# Fitting a nanobody to a STAS domain, side chain by side chain

A tryptophan sits on a strand of the target, a STAS domain-containing protein from Pseudonocardia, offering its broad ring to any side chain that can reach it. Nearby, a helix presents a glutamate and a run of hydrophobic residues.

Target sequence: MIETSSSAYLASDPGMLPSWWRMVDRRDGVHLLVGGELDMSSADLLDEALRLLEIFPLTSHVDLSAVTYADSDGMEPLAASARRRARNELPPLHLAGASRPVKRLFDVLSGAEPRESATAG

Starting nanobody (VHH): QVQLQESGGGLVQAGGSLRLSCAASGSTSGITVMGWYRQAPGKQRELVAVILDRLTAYADSVKGRFTISRDNAKNTVYLQMDSLRPEDTAVYYCNAYYQEYITKTYWGQGTQVTVSS

Backbone model:
Amino acid sequence: MIETSSSAYLASDPGMLPSWWRMVDRRDGVHLLVGGELDMSSADLLDEALRLLEIFPLTSHVDLSAVTYADSDGMEPLAASARRRARNELPPLHLAGASRPVKRLFDVLSGAEPRESATAG
Amino acid sequence: QVQLQESGGGLVQAGGSLRLSCAASGSTSGITVMGWYRQAPGKQRELVAVILDRLTAYADSVKGRFTISRDNAKNTVYLQMDSLRPEDTAVYYCNAYYQEYITKTYWGQGTQVTVSS
């Protein structure tokens, strides 16, 4: 079921689709929830959120279950964050809720091999 | 609408202390992350400290000297600044990240901190 929450947003205002994030403190670390369309117009917003996430210690999780569209420009901040984490010996990003096409795009951009499981919200 | 009001800035001698306050008013229930940034003349605005629930994080240059805290009942975030140095001289800005579905960042107007040697 890859499109249920995105259909709800698209039905309300097709010209006003939001790109958004929310950072939450959970028992297994800080989680960044991301939603809407990930493209060039949202890339700076996502980059800002990922840099904030890198400041908090501990395991970092990114929940992509509310993402409705993603292209290479929109996903690049995630790949860049993964590269910074590798360079600085920080824990890798733990991705959750990504559709298979979104997960494949991330793997291509970052060179990562491990599969990530969807996380129930 | 969210409005942020900073207070507590001023002139202080090196080694001294100041406590900044930032009160949020308006529709504050959607605020998730609050923080302090600073901008010295001719420099880019830089992160000083952020708070999310009970988690805090600091720039390396202020760790051990500055403490961020939050009073959720008053929708107010504080920055306790101890062992101040002249290089801490800057305008300090409070910010707040707002809303689950439309991310919006609010900024205060800033409060000047001047540390004389």
């Amino acid at each position: 079921m890859i499109e249920t929450s995105s259909s709800a947003y698209l039905a309300s205002d097709p010209g006003m689709l939001p790109s958004w994030w929310r950072m939450v403190d959970r028992r297994d670390g800080v989680h960044l929830l991301v939603g809407g369309e990930l493209d060039m117009s949202s890339a700076d917003l996502l980059d800002e959120a990922l840099r904030l996430l890198e400041i908090f210690p501990l395991t970092s999780h990114v929940d992509l279950s509310a993402v409705t569209y993603a292209d290479s420009d929109g996903m690049e901040p995630l790949a860049a964050s993964a590269r910074r984490r590798a360079r600085n010996e920080l824990p890798p990003l733990h991705l959750a809720g990504a559709s298979r096409p979104v997960k494949r795009l991330f793997d291509v951009l970052s060179g990562a091999e491990p599969r990530e499981s969807a996380t129930a919200g | 609408q969210v409005q942020l009001q900073e207070s507590g800035g001023g002139l202080v001698q090196a080694g001294g202390s100041l406590r900044l306050s930032c009160a949020a008013s308006g529709s504050t229930s959607g605020i998730t992350v609050m923080g302090w940034y600073r901008q010295a003349p001719g420099k880019q605005r830089e992160l000083v400290a952020v708070i999310l629930d009970r988690l805090t994080a600091y720039a390396d240059s202020v760790k051990g000297r500055f403490t961020i805290s939050r009073d959720n009942a008053k929708n107010t975030v504080y920055l306790q600044m101890d062992s101040l140095r002249p290089e801490d001289t800057a305008v300090y800005y409070c910010n707040a990240y707002y809303q689950e579905y439309i991310t919006k960042t609010y900024w205060g107007q800033g409060t000047q901190v001047t540390v004389s040697s």

Residues are numbered sequentially along each chain, rather than by an antibody scheme. In the starting model, the nanobody's CDR3 met that tryptophan, W21, and the target's E48. CDR1 lay against target R22 and M23, while CDR2 covered target I55 and F56.

Every structure here, and every rise or fall in binding, came from computation and was not checked by experiment. Each variant was built on the baseline, meaning the best design so far, and compared with it.

## 1. Y97N

Y97, in CDR3, rested against target W21, E48 and L52 and hydrogen-bonded to E48. Replacing it with asparagine was predicted to destabilize the complex. The variant had no reliable binding geometry, but asparagine was probably too short to span the same surface.

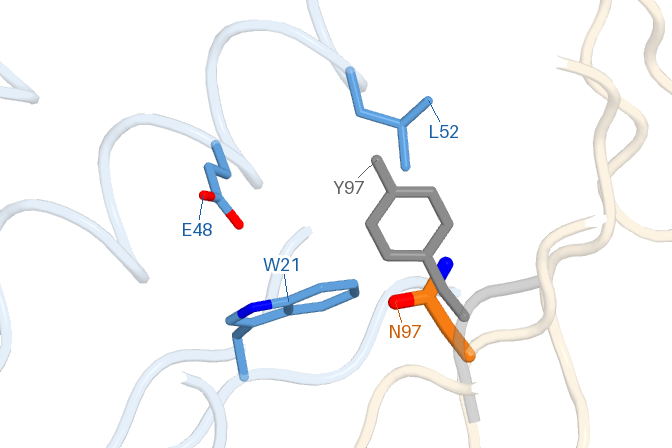
Y97N beside target W21, E48 and L52, with the old side chain in gray, the new one in orange and target residues in blue. Here and below, any dashes link polar atoms that lie close in one sampled model; the discussion ignores those that don't recur across predictions.

## 2. L55Y and Y97D

Tyrosine replaced CDR2's L55, which touched target D25 and F56, and aspartate replaced Y97 beside target W21 and E48. Computed binding went down, and the nanobody's placement was uncertain. An acid facing E48 could be repelled, though either substitution might have been responsible.

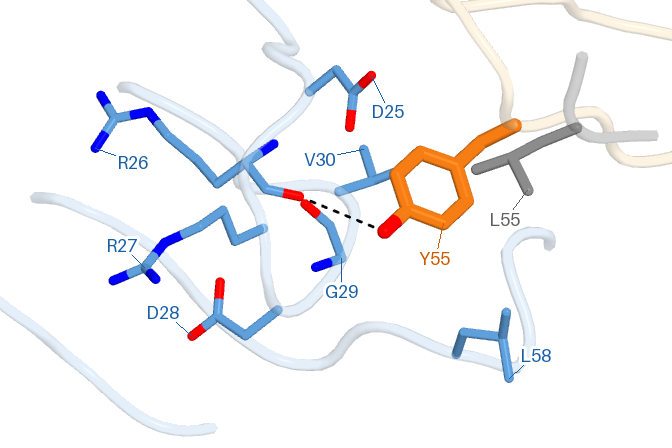
L55Y near target D25 through V30 and L58.

## 3. T103N

Asparagine took the place of CDR3's T103, which contacted target W20, W21 and L45 and hydrogen-bonded to the W21 backbone. The variant was predicted to bind worse. Its contacts could not be trusted, but threonine's compact shape and hydroxyl may have suited the strand better than an amide.

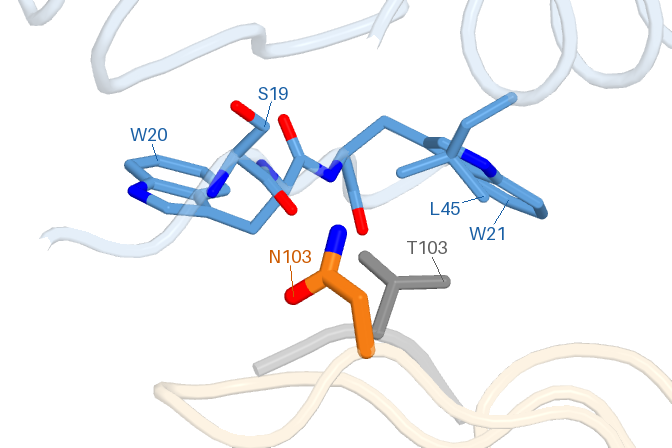
T103N laid onto the earlier design's pose, with target S19, W20, W21 and L45.

## 4. Y97M and I102F

Within CDR3, methionine replaced the tyrosine facing target W21 and E48, and phenylalanine replaced I102, which grazed target W20. Together they lowered computed binding and left no dependable pose. Methionine cannot reproduce tyrosine's hydrogen bond to E48, but the added ring at 102 may also have cost something.

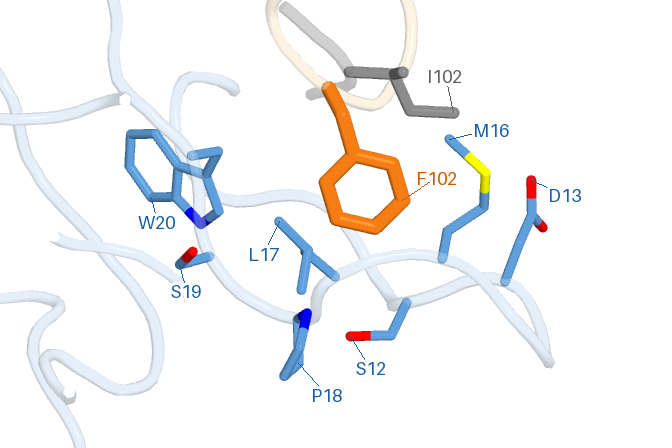
I102F beside target S12, D13 and M16 through W20.

## 5. L52Y

The nanobody's L52, in CDR2, nestled among target M23, V24, D25 and F56. Tyrosine here was predicted to weaken binding, so the starting design remained the baseline. No clear pose emerged; a rigid ring may have been too bulky for this spot.

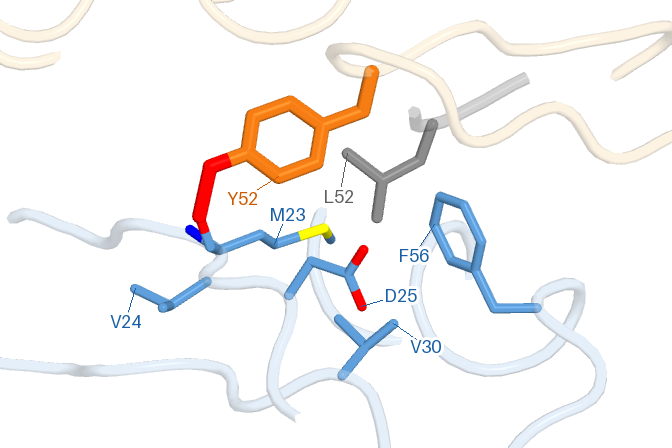
L52Y among target M23, V24, D25, V30 and F56.

## 6. V33I

V33, in CDR1, touched target M23, and isoleucine lengthened it by one carbon. Computed binding went up, and V33I joined the baseline.

I33 kept the M23 contact and also reached target W21, as did the nanobody's Q99. The extra carbon likely filled a gap beside the tryptophan while preserving valine's branched shape.

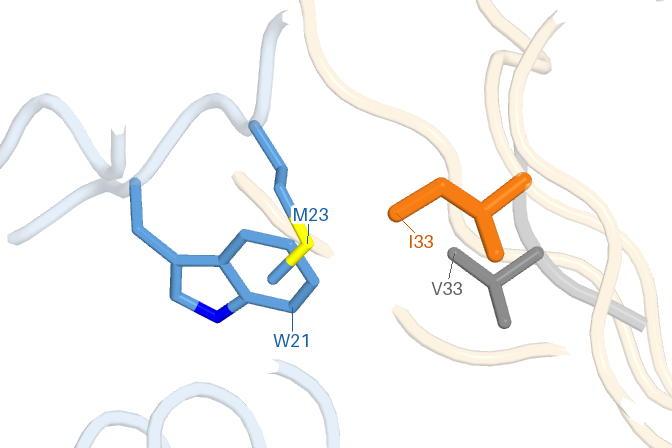
V33I with target W21 and M23.

## 7. T105K

Lysine replaced T105, a CDR3 residue at the fringe of target E48. Predicted binding was essentially unchanged, and the substitution was not kept.

K105 formed a salt bridge with E48, and the nanobody's framework residue L47 gained contact with target L52. The charge pairing may only have repaid the cost of immobilizing lysine and stripping away its water.

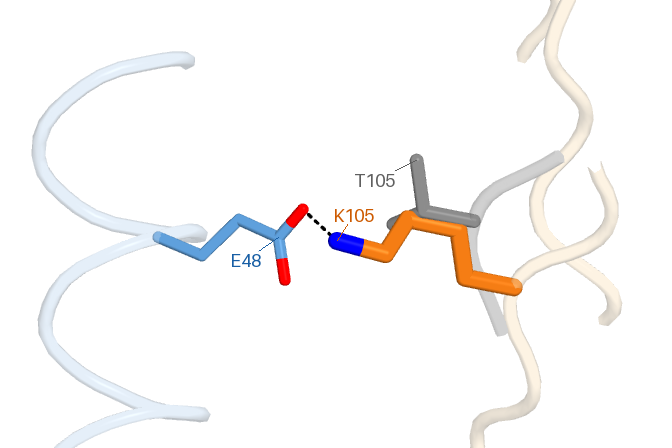
T105K with target E48.

## 8. Y101P and T103I

Proline replaced CDR3's Y101, which touched target Y9, and isoleucine replaced T103, which lay against target W21 and hydrogen-bonded to its backbone. The pair was predicted to destabilize the complex. The pose was unresolved, leaving the lost ring, a stiffer loop and the missing threonine hydroxyl all as possible causes.

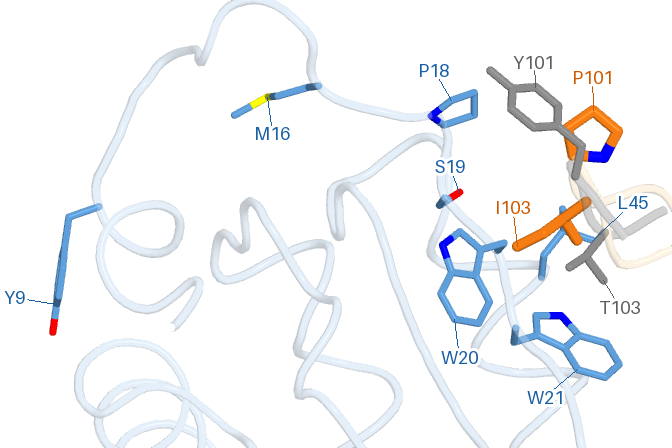
T103I and Y101P with target residues including Y9, W20, W21 and L45.

## 9. T103I

Here isoleucine alone replaced the threonine bonded to the target's W21 backbone. Computed binding fell.

I103 contacted target W20 and W21 but made no hydrogen bond, while the nanobody's L52 traded target V24 for V30. Hydrophobic contact apparently did not make up for the hydroxyl. Together with T103N, this suggested a preference for threonine's particular size and polarity.

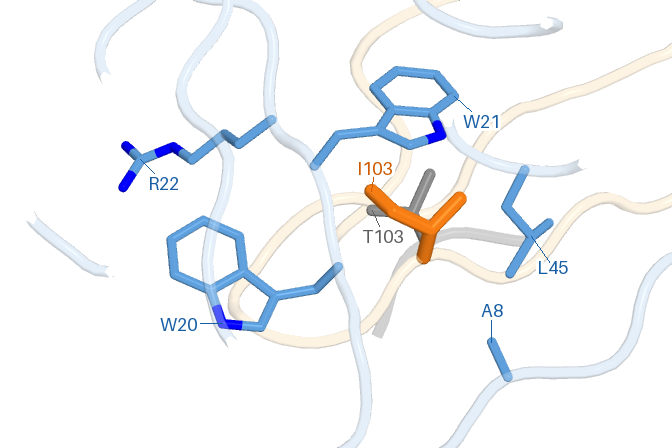
T103I with target A8, W20, W21, R22 and L45.

## 10. E100G and T103I

The same T103I substitution beside target W21 was paired with glycine at CDR3's E100, which had a backbone hydrogen bond with target R22. This variant was predicted to bind worse and could not be placed reliably. Since T103I was unfavorable by itself, glycine's own effect remained unknown.

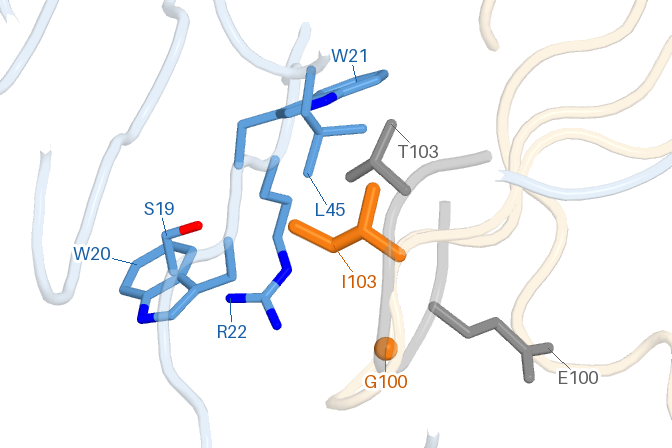
T103I and E100G with target S19 through R22 and L45.

## 11. A57P and I102V

Proline replaced CDR2's A57, which sat against target I55 and F56, and valine replaced I102, then just brushing target P18. The combination was predicted to stabilize the complex, and both were carried forward.

The nanobody shifted. Its P57 kept alanine's partners, while V102 settled against target W21 and formed a backbone-to-backbone hydrogen bond with it. Nanobody L47 and V50 reached target L52, and Y101 reached target W20. In exchange, nanobody L52 left target V24, Q99 left W21, and Y97 lost its hydrogen bond to E48.

Proline may have steadied CDR2, or the smaller valine may have let CDR3 approach the strand. Neither was tested alone.

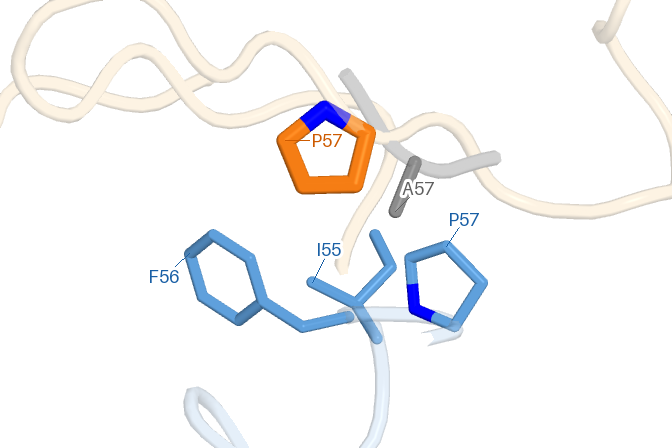
A57P with target I55, F56 and the target's own P57.

## 12. L52M

Methionine replaced the nanobody's L52, which by now touched target M23 and F56. The variant was predicted to bind better and became the baseline.

M52 retained those neighbors and extended to target D25 and V30. Elsewhere, Q99 met target A11 and I33 lost target M23. A slender, flexible chain could plausibly follow a surface that tyrosine's ring had not fitted.

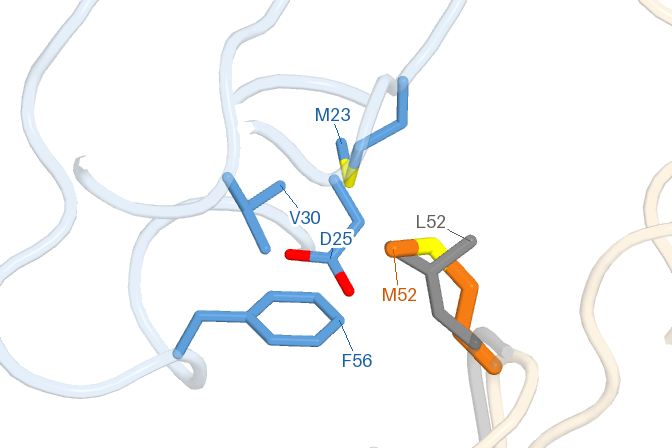
L52M among target M23, D25, V30 and F56.

## 13. Y97L

In this baseline, Y97 touched target W21 and L52 and was again hydrogen-bonded to E48. Changing it to leucine brought computed binding down.

L97 kept only W21, and the pose moved. I33 swapped target W21 for M23, M52 gained target V24, and Q99 left target A11 for a backbone hydrogen bond with R22, against which E100 no longer rested. Leucine seemed to supply hydrophobicity without tyrosine's reach or polar tip.

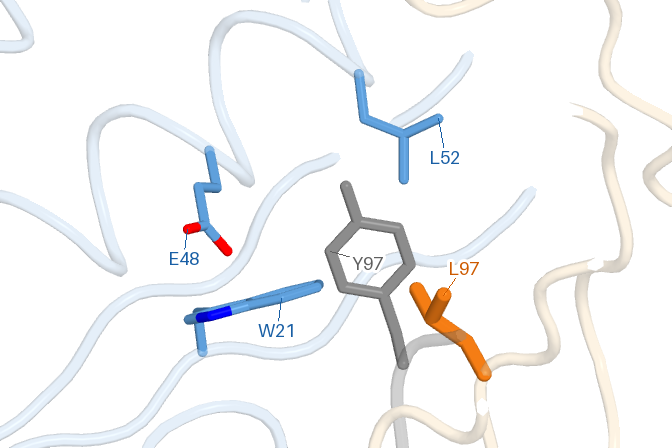
Y97L with target W21, E48 and L52.

## 14. P57D and N95R

Aspartate replaced the nanobody's P57 against target I55 and F56, and arginine replaced CDR3's N95, which skimmed target E48. Computed binding dropped sharply, and no trustworthy pose remained. Burying a charge against hydrophobic residues is a likely cost, although the large arginine could also have crowded the interface.

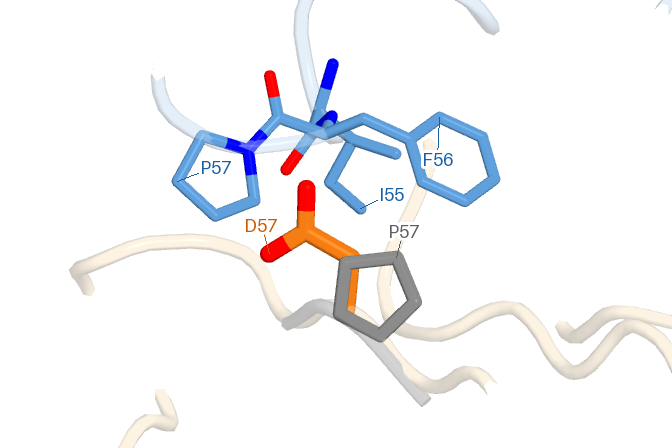
P57D laid onto the earlier design's pose, with target I55, F56 and P57.

## 15. T105S

T105 now leaned on target E48 and hydrogen-bonded to it. Serine, which keeps the hydroxyl but drops the methyl group, was predicted to stabilize the complex and was retained.

S105 preserved the hydrogen bond without pressing against E48. I33 regained target M23, while Q99 lost target A11. The smaller residue may have positioned its hydroxyl more comfortably, without the cost of ordering a long chain like lysine's.

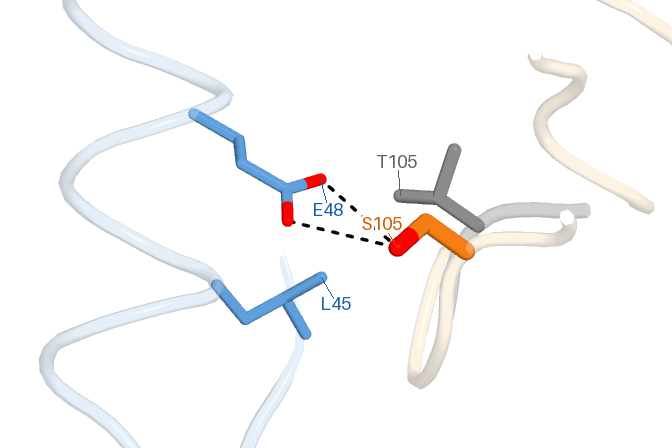
T105S with target L45 and E48.

## 16. Y101P

Proline alone replaced Y101, whose ring now lay among target P14, W20 and R22. Predicted binding weakened. P101 still touched W20 and R22 but missed P14, and T103 lost contact with target L17. Shorter reach and a constrained backbone could both have contributed.

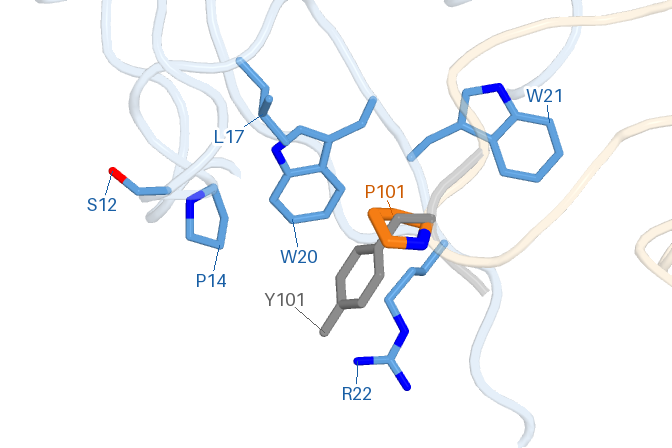
Y101P with target residues including P14, L17, W20 and R22.

## 17. Y97W

Tryptophan replaced Y97, which contacted target W21 and hydrogen-bonded to E48. The larger ring was predicted to destabilize the complex.

W97 covered target W21, E48 and L52 but lacked the hydrogen bond. I33 also lost target M23, and E100 no longer rested on target R22. The added bulk may have disturbed its neighbors while failing to replace the hydroxyl.

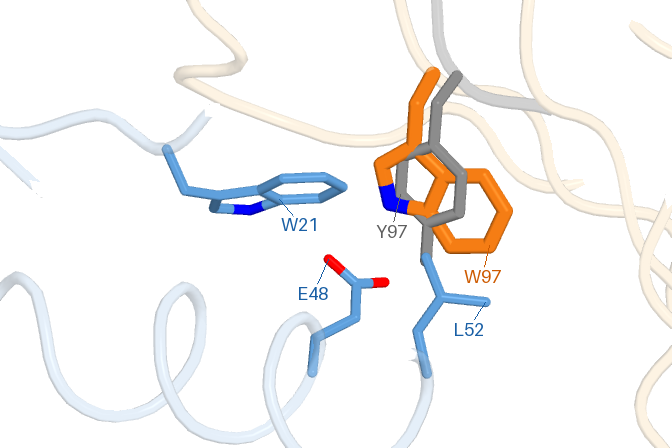
Y97W with target W21, E48 and L52.

## The resulting design

The best design was variant 15, carrying V33I, L52M, A57P, I102V and T105S. It was predicted to bind far better than the start, with a confidently modelled interface.

Final sequence: QVQLQESGGGLVQAGGSLRLSCAASGSTSGITIMGWYRQAPGKQRELVAVIMDRLTPYADSVKGRFTISRDNAKNTVYLQMDSLRPEDTAVYYCNAYYQEYVTKSYWGQGTQVTVSS

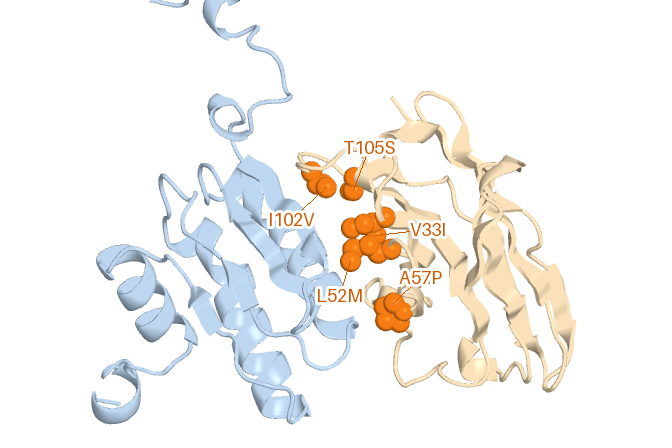
The final complex, with the target in pale blue, the nanobody in pale orange and side chains that differ from the start as orange spheres.

## What this target wants from a binder

Around target W21, the predictions favored a close hydrophobic fit, with isoleucine at 33 and tyrosine at 97. Valine at 102 added a backbone hydrogen bond there, though its benefit was seen only together with proline at 57. Along the neighboring strand and loop, the models preferred tyrosine at 101 and threonine at 103, which ended up against target L17, while E100 formed a salt bridge with target R22.

Target E48 was best served by hydroxyls, from Y97 and S105; a lysine salt bridge brought no predicted gain. The target's hydrophobic surface of M23, V30, L52, I55 and F56 was matched by flexible methionine at nanobody position 52, supported by L47, V50, L55 and P57.

The predictions argued against replacing Y97 with smaller or larger residues, and against tyrosine at 52, proline at 101, and asparagine or isoleucine at 103. Introducing charges at 57 and 95 together was especially unfavorable. Overall, they favored modest adjustments of shape that preserved each position's chemistry.